Designing a nanobody against a dinitrogenase iron-molybdenum cofactor biosynthesis domain

The binder covers a largely hydrophobic face of this dinitrogenase iron-molybdenum cofactor biosynthesis domain-containing protein, formed by strands and bordered by loops bearing charged residues.

The target sequence: MKIAVASEKNDIKAEIYPTAGRAPYYLIFEDKKLIKSIKNPFAIGGGGAGYGVIQMLSNENVDLVISGNFGPNMITVLKEKEMKYTIIDYTAKSRSRSKAIA

The starting nanobody: QVQLVESGGGSVQAGGSLRLSCAASGQTSNILIMGWFRQAPGKEREGVAALLVEVGLTYYADSVKGRFTVSLDNAKNTVYLQMNSLKPEDTALYYCAALVILDFSSGGLELYLYWGQGTQVTVSA

A model of the two together, with the target as the first chain:
Amino acid sequence: MKIAVASEKNDIKAEIYPTAGRAPYYLIFEDKKLIKSIKNPFAIGGGGAGYGVIQMLSNENVDLVISGNFGPNMITVLKEKEMKYTIIDYTAKSRSRSKAIA
Amino acid sequence: QVQLVESGGGSVQAGGSLRLSCAASGQTSNILIMGWFRQAPGKEREGVAALLVEVGLTYYADSVKGRFTVSLDNAKNTVYLQMNSLKPEDTALYYCAALVILDFSSGGLELYLYWGQGTQVTVSA
């Protein structure tokens, strides 16, 4: 299972970032180990960050994205691509074959 | 199946400290995230602090940063919330939560969120 975590830094001691689309980094874990750190090319700039991030993570074969929150446009794209996600800041639901956070 | 048992809630004066505990039992090897949520009267439930169990990344709501610390005792599958410099606005019912991987197979990823019963924290002026 490959997990992407929205992160403030490229460091496993970092905090999970509150908003996924503008997270400075994505840390990718497999088998409980950090396998890749990505500086988010969409962290700064205009609109469309959510789509860009999800496409990027899809290309990395990510199974689950973790963030404090996700913007509404980003949630729409996550559901369209059937990518699972977890919102730490409040109760959320995963889509497809995943059970939602209750 | 995972059971969560919270303890450590109570009443305290503003500026005081409390430490909440949440012990997980059952099939705990698949716990991905443990954390704390709270709900004040008339408000929606909100995330307070969380920890990605096997890798140690943490999350804090802005309202508690610098005052609250989440930590984990791996050997006991117990998450703690150390709450310092408490304010009346921290008054809420605090819930422990655990996000668990139920299944990961060719059929996809299944996650489930287990909740504790909640423990009351009351901070008086």
């Amino acid at each position: 299972m490959k997990i992407a975590v929205a992160s403030e830094k490229n460091d496993i001691k970092a905090e999970i970032y509150p908003t996924a689309g503008r997270a400075p980094y994505y840390l990718i874990f497999e088998d409980k180990k950090l396998i890749k750190s990505i500086k988010n090319p969409f962290a700064i700039g205009g609109g469309g960050a959510g789509y860009g991030v999800i496409q990027m993570l899809s290309n990395e074969n990510v199974d689950l994205v973790i963030s404090g929150n996700f913007g509404p446009n980003m949630i729409t794209v996550l559901k369209e691509k059937e990518m699972k996600y977890t919102i730490i800041d409040y109760t959320a639901k995963s889509r497809s074959r995943s059970k939602a956070i209750a | 199946q995972v059971q969560l048992v919270e303890s450590g809630g109570g009443s305290v004066q503003a500026g005081g400290s409390l430490r909440l505990s949440c012990a997980a039992s059952g099939q705990t090897s698949n716990i991905l995230i443990m954390g704390w949520f709270r709900q004040a009267p008339g408000k929606e439930r909100e995330g307070v602090a969380a920890l990605l169990v096997e890798v140690g990344l943490t999350y804090y709501a802005d309202s508690v940063k610098g005052r609250f610390t989440v930590s984990l005792d791996n050997a006991k599958n117990t998450v703690y919330l150390q709450m310092n410099s408490l304010k009346p606005e921290d008054t809420a019912l605090y819930y422990c939560a655990a996000l668990v991987i139920l299944d990961f197979s060719s059929g996809g990823l299944e996650l489930y969120l287990y909740w504790g019963q909640g423990t009351q924290v009351t901070v008086s002026a």

Numbering is sequential along each chain, and mutations always refer to the binder. Every structure and effect here comes from computationally modelling and rating the interface, not from measurement. Each trial alters the incumbent, the best design so far, and is judged against it.

Trial 1 is G56L, at a CDR2 glycine that grazes target I12. The predicted effect is negative. Leucine finds no lasting contact, and the loop may need glycine's backbone freedom.

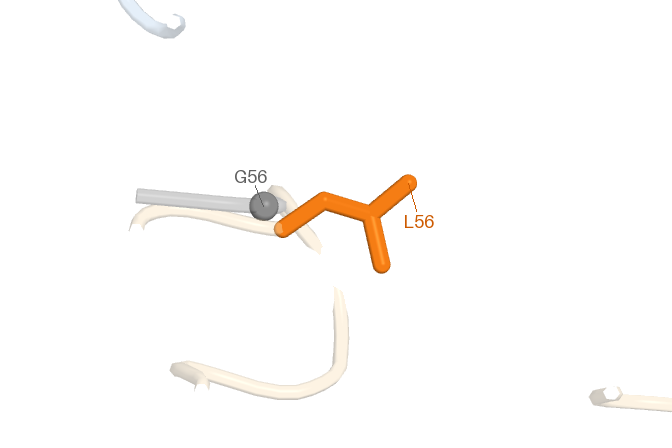
G56L, with no target residue near enough to draw; close-ups show old side chains in gray, new ones in orange and target residues in blue. In every panel, a dashed line is a polar contact in that particular model; a bond that most other predictions lack is treated as absent in the text.

Trial 2 is L57M+G107R. In CDR2, L57 rests against target V5, I12, I16, L27 and F29, while G107 in CDR3 has no stable partner. The predicted effect is positive, and this becomes the incumbent. M57 keeps the same neighbors and R107 gains none. Flexible methionine may fit this hydrophobic patch better, though neither mutation is tested alone.

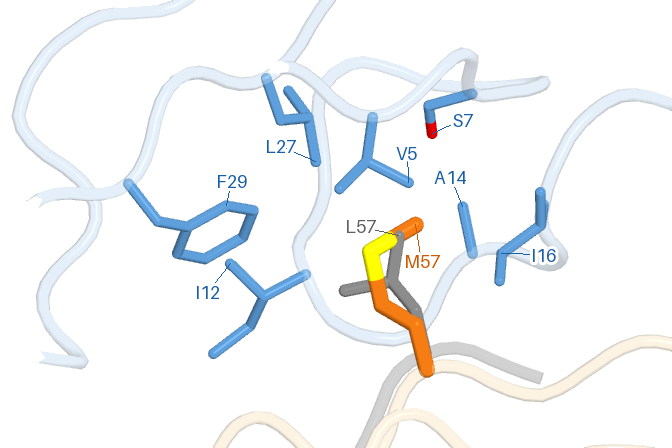
L57M among target V5, I12, I16, L27 and F29.

Trial 3 is Y59E+I101L. Y59 in CDR2 lies against target I16, P18, G68, I88 and D89, hydrogen-bonding to the last; the binder's I101 in CDR3 touches target M1. The predicted effect is strongly negative. L101 retains that contact, but E59 reaches only target I88 and Y90, and the binder shifts. Replacing a broad ring with a negative charge near an aspartate is the likely cost.

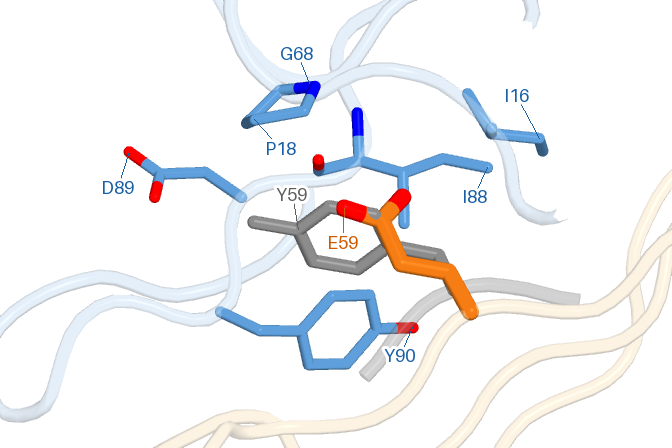
Y59E with target I16, P18, G68, I88, D89 and Y90.

Trial 4 is E54F, at a CDR2 glutamate that touches target K32. This mutation has a positive predicted effect and joins the incumbent. F54 keeps K32 and adds target I3 and F29, while neighboring V55 gains target I12. Covering nonpolar surface appears more valuable here than complementing the lysine's charge.

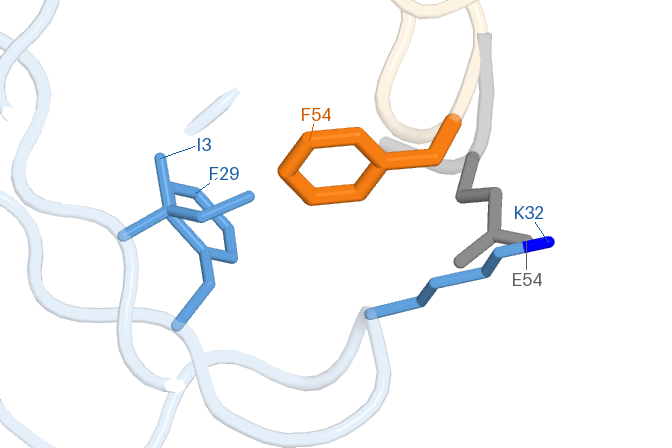
E54F beside target I3, F29 and K32.

Trial 5 is Y112M+L113K, in CDR3, where Y112 contacts target K99 and L113 contacts target Y90. The predicted effect is neutral, so the incumbent stays. M112 loses its partner; K113 keeps Y90 but approaches the like charge of target R97. Both positions seem fairly tolerant.

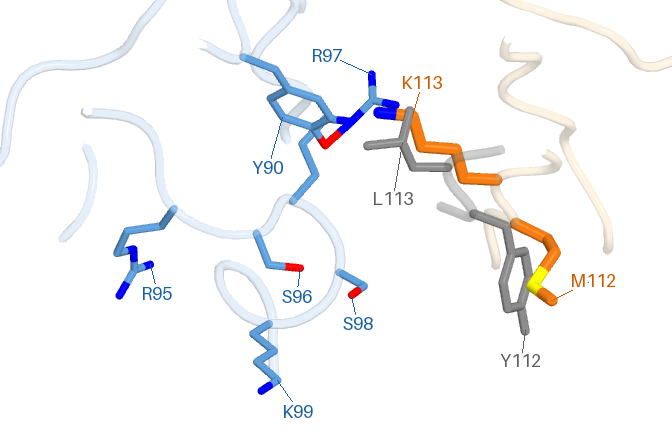
L113K and Y112M near target Y90, R97 and K99.

Trial 6 is F54L+T58G. F54 covers target I3, F29 and K32, and T58 forms a backbone hydrogen bond with target I16. Here the predicted effect is negative. G58 preserves the bond, but L54 holds only K32 and the binder moves. Leucine may lack the ring's reach, although glycine could also loosen CDR2.

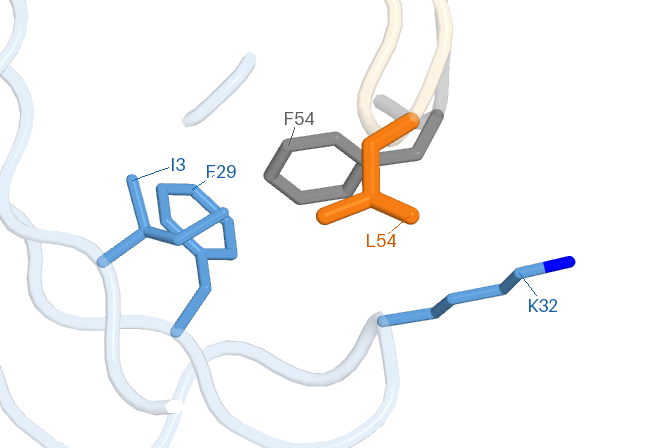
F54L beside target I3, F29 and K32.

Trial 7 is M57A+R107S. M57 now touches target V5, S7, I12, I16, L27 and F29, whereas R107 has no steady partner. The pair's predicted effect is negative. A57 retains only I16, and S107 stays unengaged. Alanine probably leaves the hydrophobic patch underfilled.

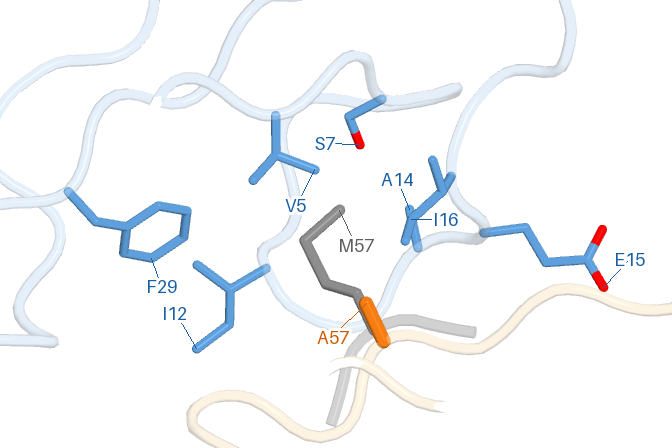
M57A with target V5, S7, I12, I16 and F29.

Trial 8 is L111P+Y112M. L111 in CDR3 brushes target Y85, T86 and K99, and Y112 leans on K99. Again the predicted effect is negative. P111 skims the target's tail, M112 disengages, and binder I101 loses target M1. Since Y112M is tolerated in trial 5, suspicion falls on proline constraining the loop.

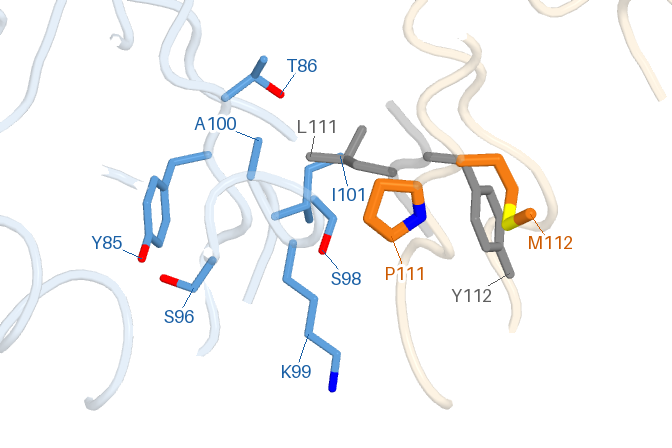
L111P and Y112M near target Y85, T86, K99, A100 and I101.

Trial 9 is Y59A+Y114M. Y59 spans target I16, P18, G68, I88 and D89; Y114 in CDR3 makes no consistent contact. The predicted effect comes out negative. M114 also has no partner, while A59 touches only target Y90 in a displaced complex. As in trial 3, framework F37 loses target Y90, suggesting that the ring at 59 helps position the whole binder.

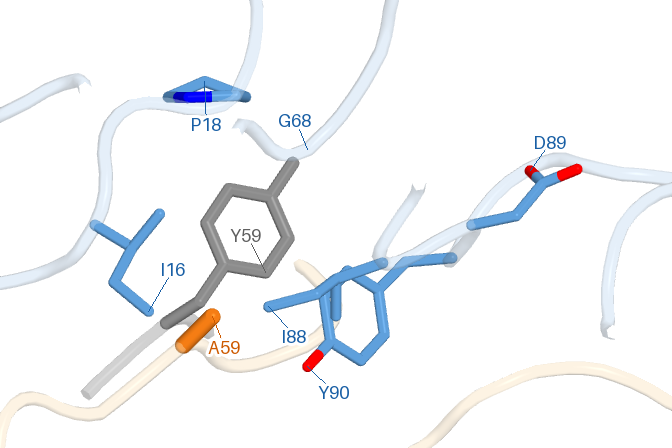
Y59A with target I16, P18, G68, I88, D89 and Y90.

Trial 10 is Y59F+Y112D, changing that same ring and the tyrosine against target K99. With a neutral predicted effect, the incumbent stands. F59 keeps all the tyrosine's neighbors, and D112 forms a salt bridge with K99. The ring at 59 seems to matter more than its hydroxyl, unless the two mutations offset each other.

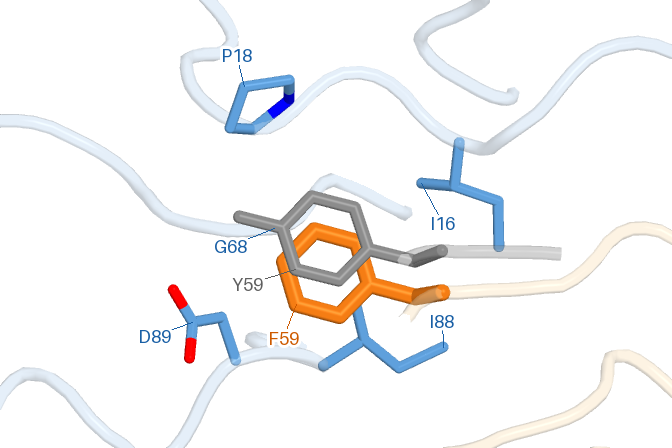
Y59F against target I16, P18, G68, I88 and D89.

Trial 11 is L109D+L113T. In CDR3, L109 meets target M1, D63 and K84, and L113 meets target Y90. Together they have a negative predicted effect. D109 keeps M1 and makes a backbone hydrogen bond to K84, but T113 loses contact and the binder repositions. Lost nonpolar packing or repulsion from target D63 could be responsible.

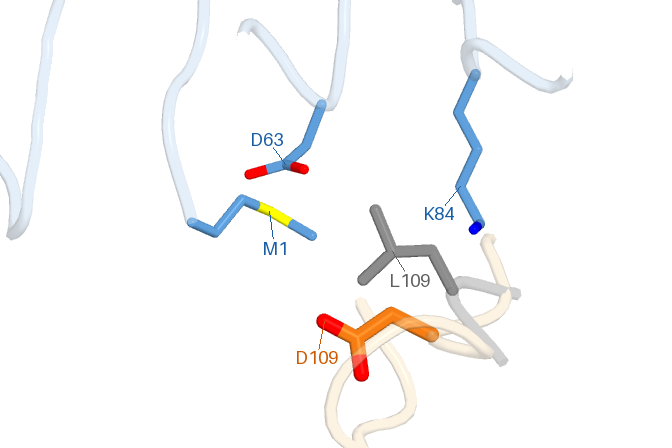
L109D near target M1, D63 and K84.

Trial 12 is L52I+F54E. L52 in CDR2 sits on target V5 and I66, and F54 on target I3, F29 and K32. The predicted effect is negative. I52 adds target I16, while E54 forms a salt bridge with K32 but gives up I3 and F29. This mirrors trial 4, making the missing ring the likelier cause.

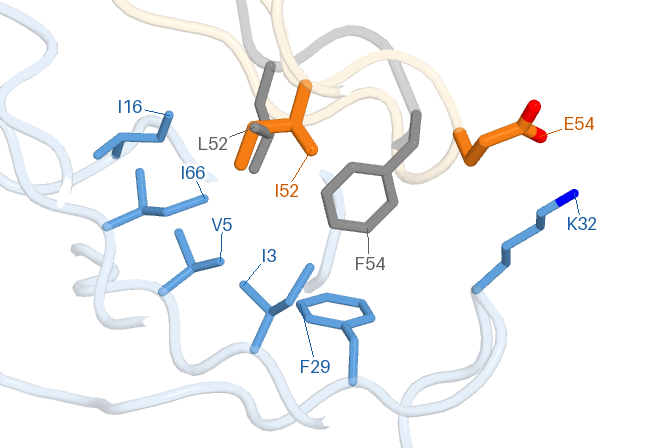
L52I and F54E with target I3, V5, I16, F29, K32 and I66.

Trial 13 is F54Y+Y59F, exchanging the ring against target I3, F29 and K32 with the one spanning target I16, P18, G68, I88 and D89. The exchange has a negative predicted effect. Y54 hydrogen-bonds to the backbone of K32 but loses F29, F59 loses D89, and the binding orientation changes. Given trial 10, the added hydroxyl at 54 may be drawing that ring out of place.

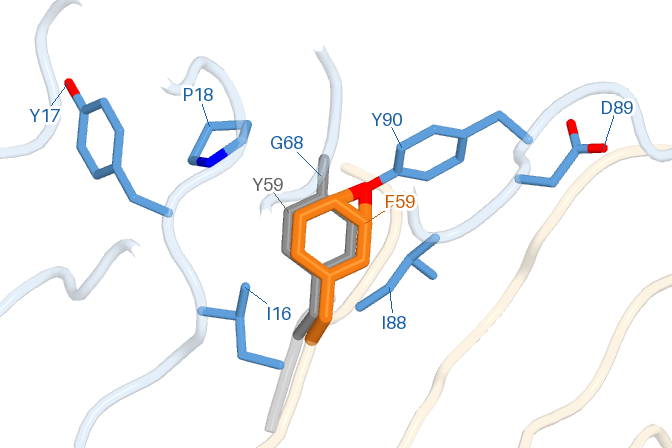
Y59F with target I16, P18, G68, I88 and D89.

Trial 14 is L52V+L111G. L52 contacts target V5 and I66, while L111 only grazes target Y85, T86 and K99. The predicted effect is positive, and both mutations enter the incumbent. V52 keeps just I66, and G111 skims the target's tail. Elsewhere in CDR3, L99 gains target A100 and binder I101 meets target I101. Smaller residues may let the loops settle, but their contributions cannot be separated.

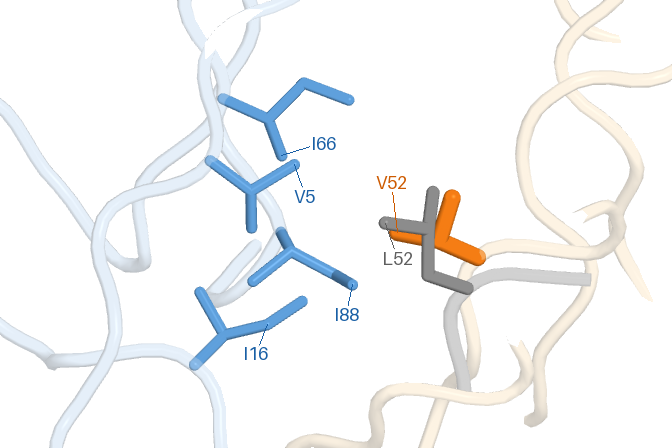
L52V among target V5, I16, I66 and I88.

Trial 15 is Y112M alone, at a tyrosine that now just brushes target A100. Its predicted effect is neutral, and it is not kept. Methionine makes the same faint contact, supporting the view that this position contributes little.

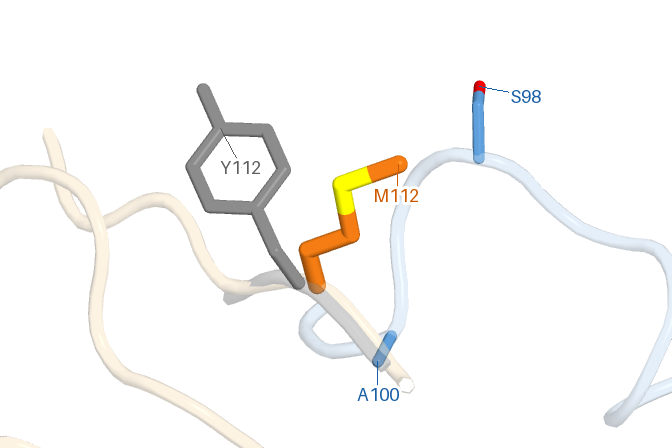
Y112M near target S98 and A100.

Trial 16 is V52L+G111S. V52 rests on target I66, and G111 lies lightly against target K99, A100 and I101. For this pair the predicted effect is negative. L52 adds target V5 and I16, and S111 grazes only target I101, while binder I101 and L109 both lose target M1. Added bulk at either position may disturb packing elsewhere.

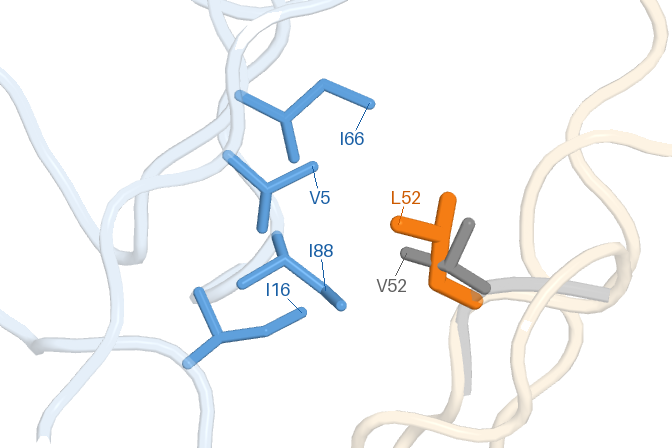
V52L among target V5, I16, I66 and I88.

Trial 17 is L51F, at a CDR2 leucine in marginal contact with target I88. The predicted effect is large and negative. F51 finds no stable partner, and binder V52, F54 and V55 lose target I66, F29 and I12, respectively. The bulky ring probably distorts CDR2 from within.

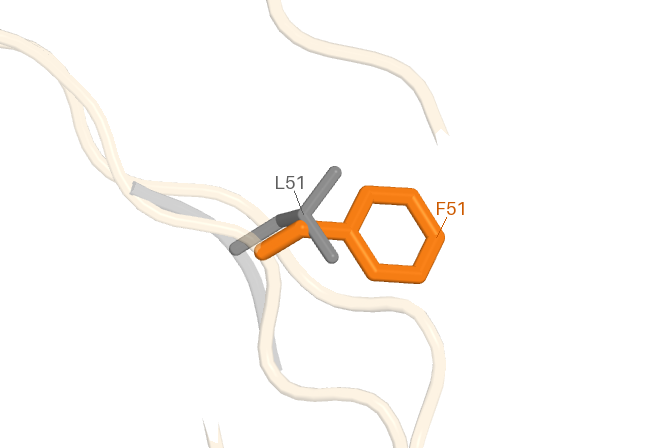
L51F, with no target residue near enough to draw.

The best design overall comes from trial 14 and carries L52V+E54F+L57M+G107R+L111G. It is predicted to be far better than the start, with a confidently modelled interface.

Its sequence: QVQLVESGGGSVQAGGSLRLSCAASGQTSNILIMGWFRQAPGKEREGVAALVVFVGMTYYADSVKGRFTVSLDNAKNTVYLQMNSLKPEDTALYYCAALVILDFSSRGLEGYLYWGQGTQVTVSA

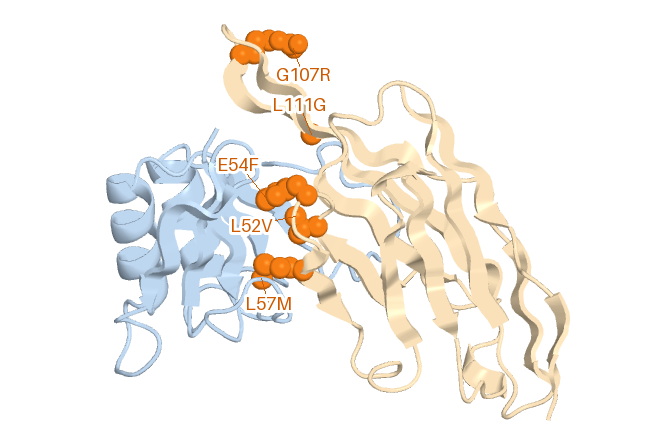
The final complex, with the target pale blue, the binder pale orange and side chains that differ from the start as orange spheres.

The predictions favor a binder that covers this target's hydrophobic face with CDR2. They prefer phenylalanine at 54 against target I3, F29 and K32; a long nonpolar side chain such as methionine at 57 against target V5, I16 and L27; and an aromatic ring at 59 across target I16, P18 and I88. The backbone at 58 pairs with target I16, and leucine at 109 supports the edge near target M1 and K84. Valine at 52 and glycine at 111 are favored as a pair, while 112 accepts varied chemistry.

The predictions discourage enlarging 51 or 56, shrinking 57, removing the ring at 59 and trading nonpolar packing for charge at 54. With less certainty, they also disfavor aspartate at 109 and proline at 111.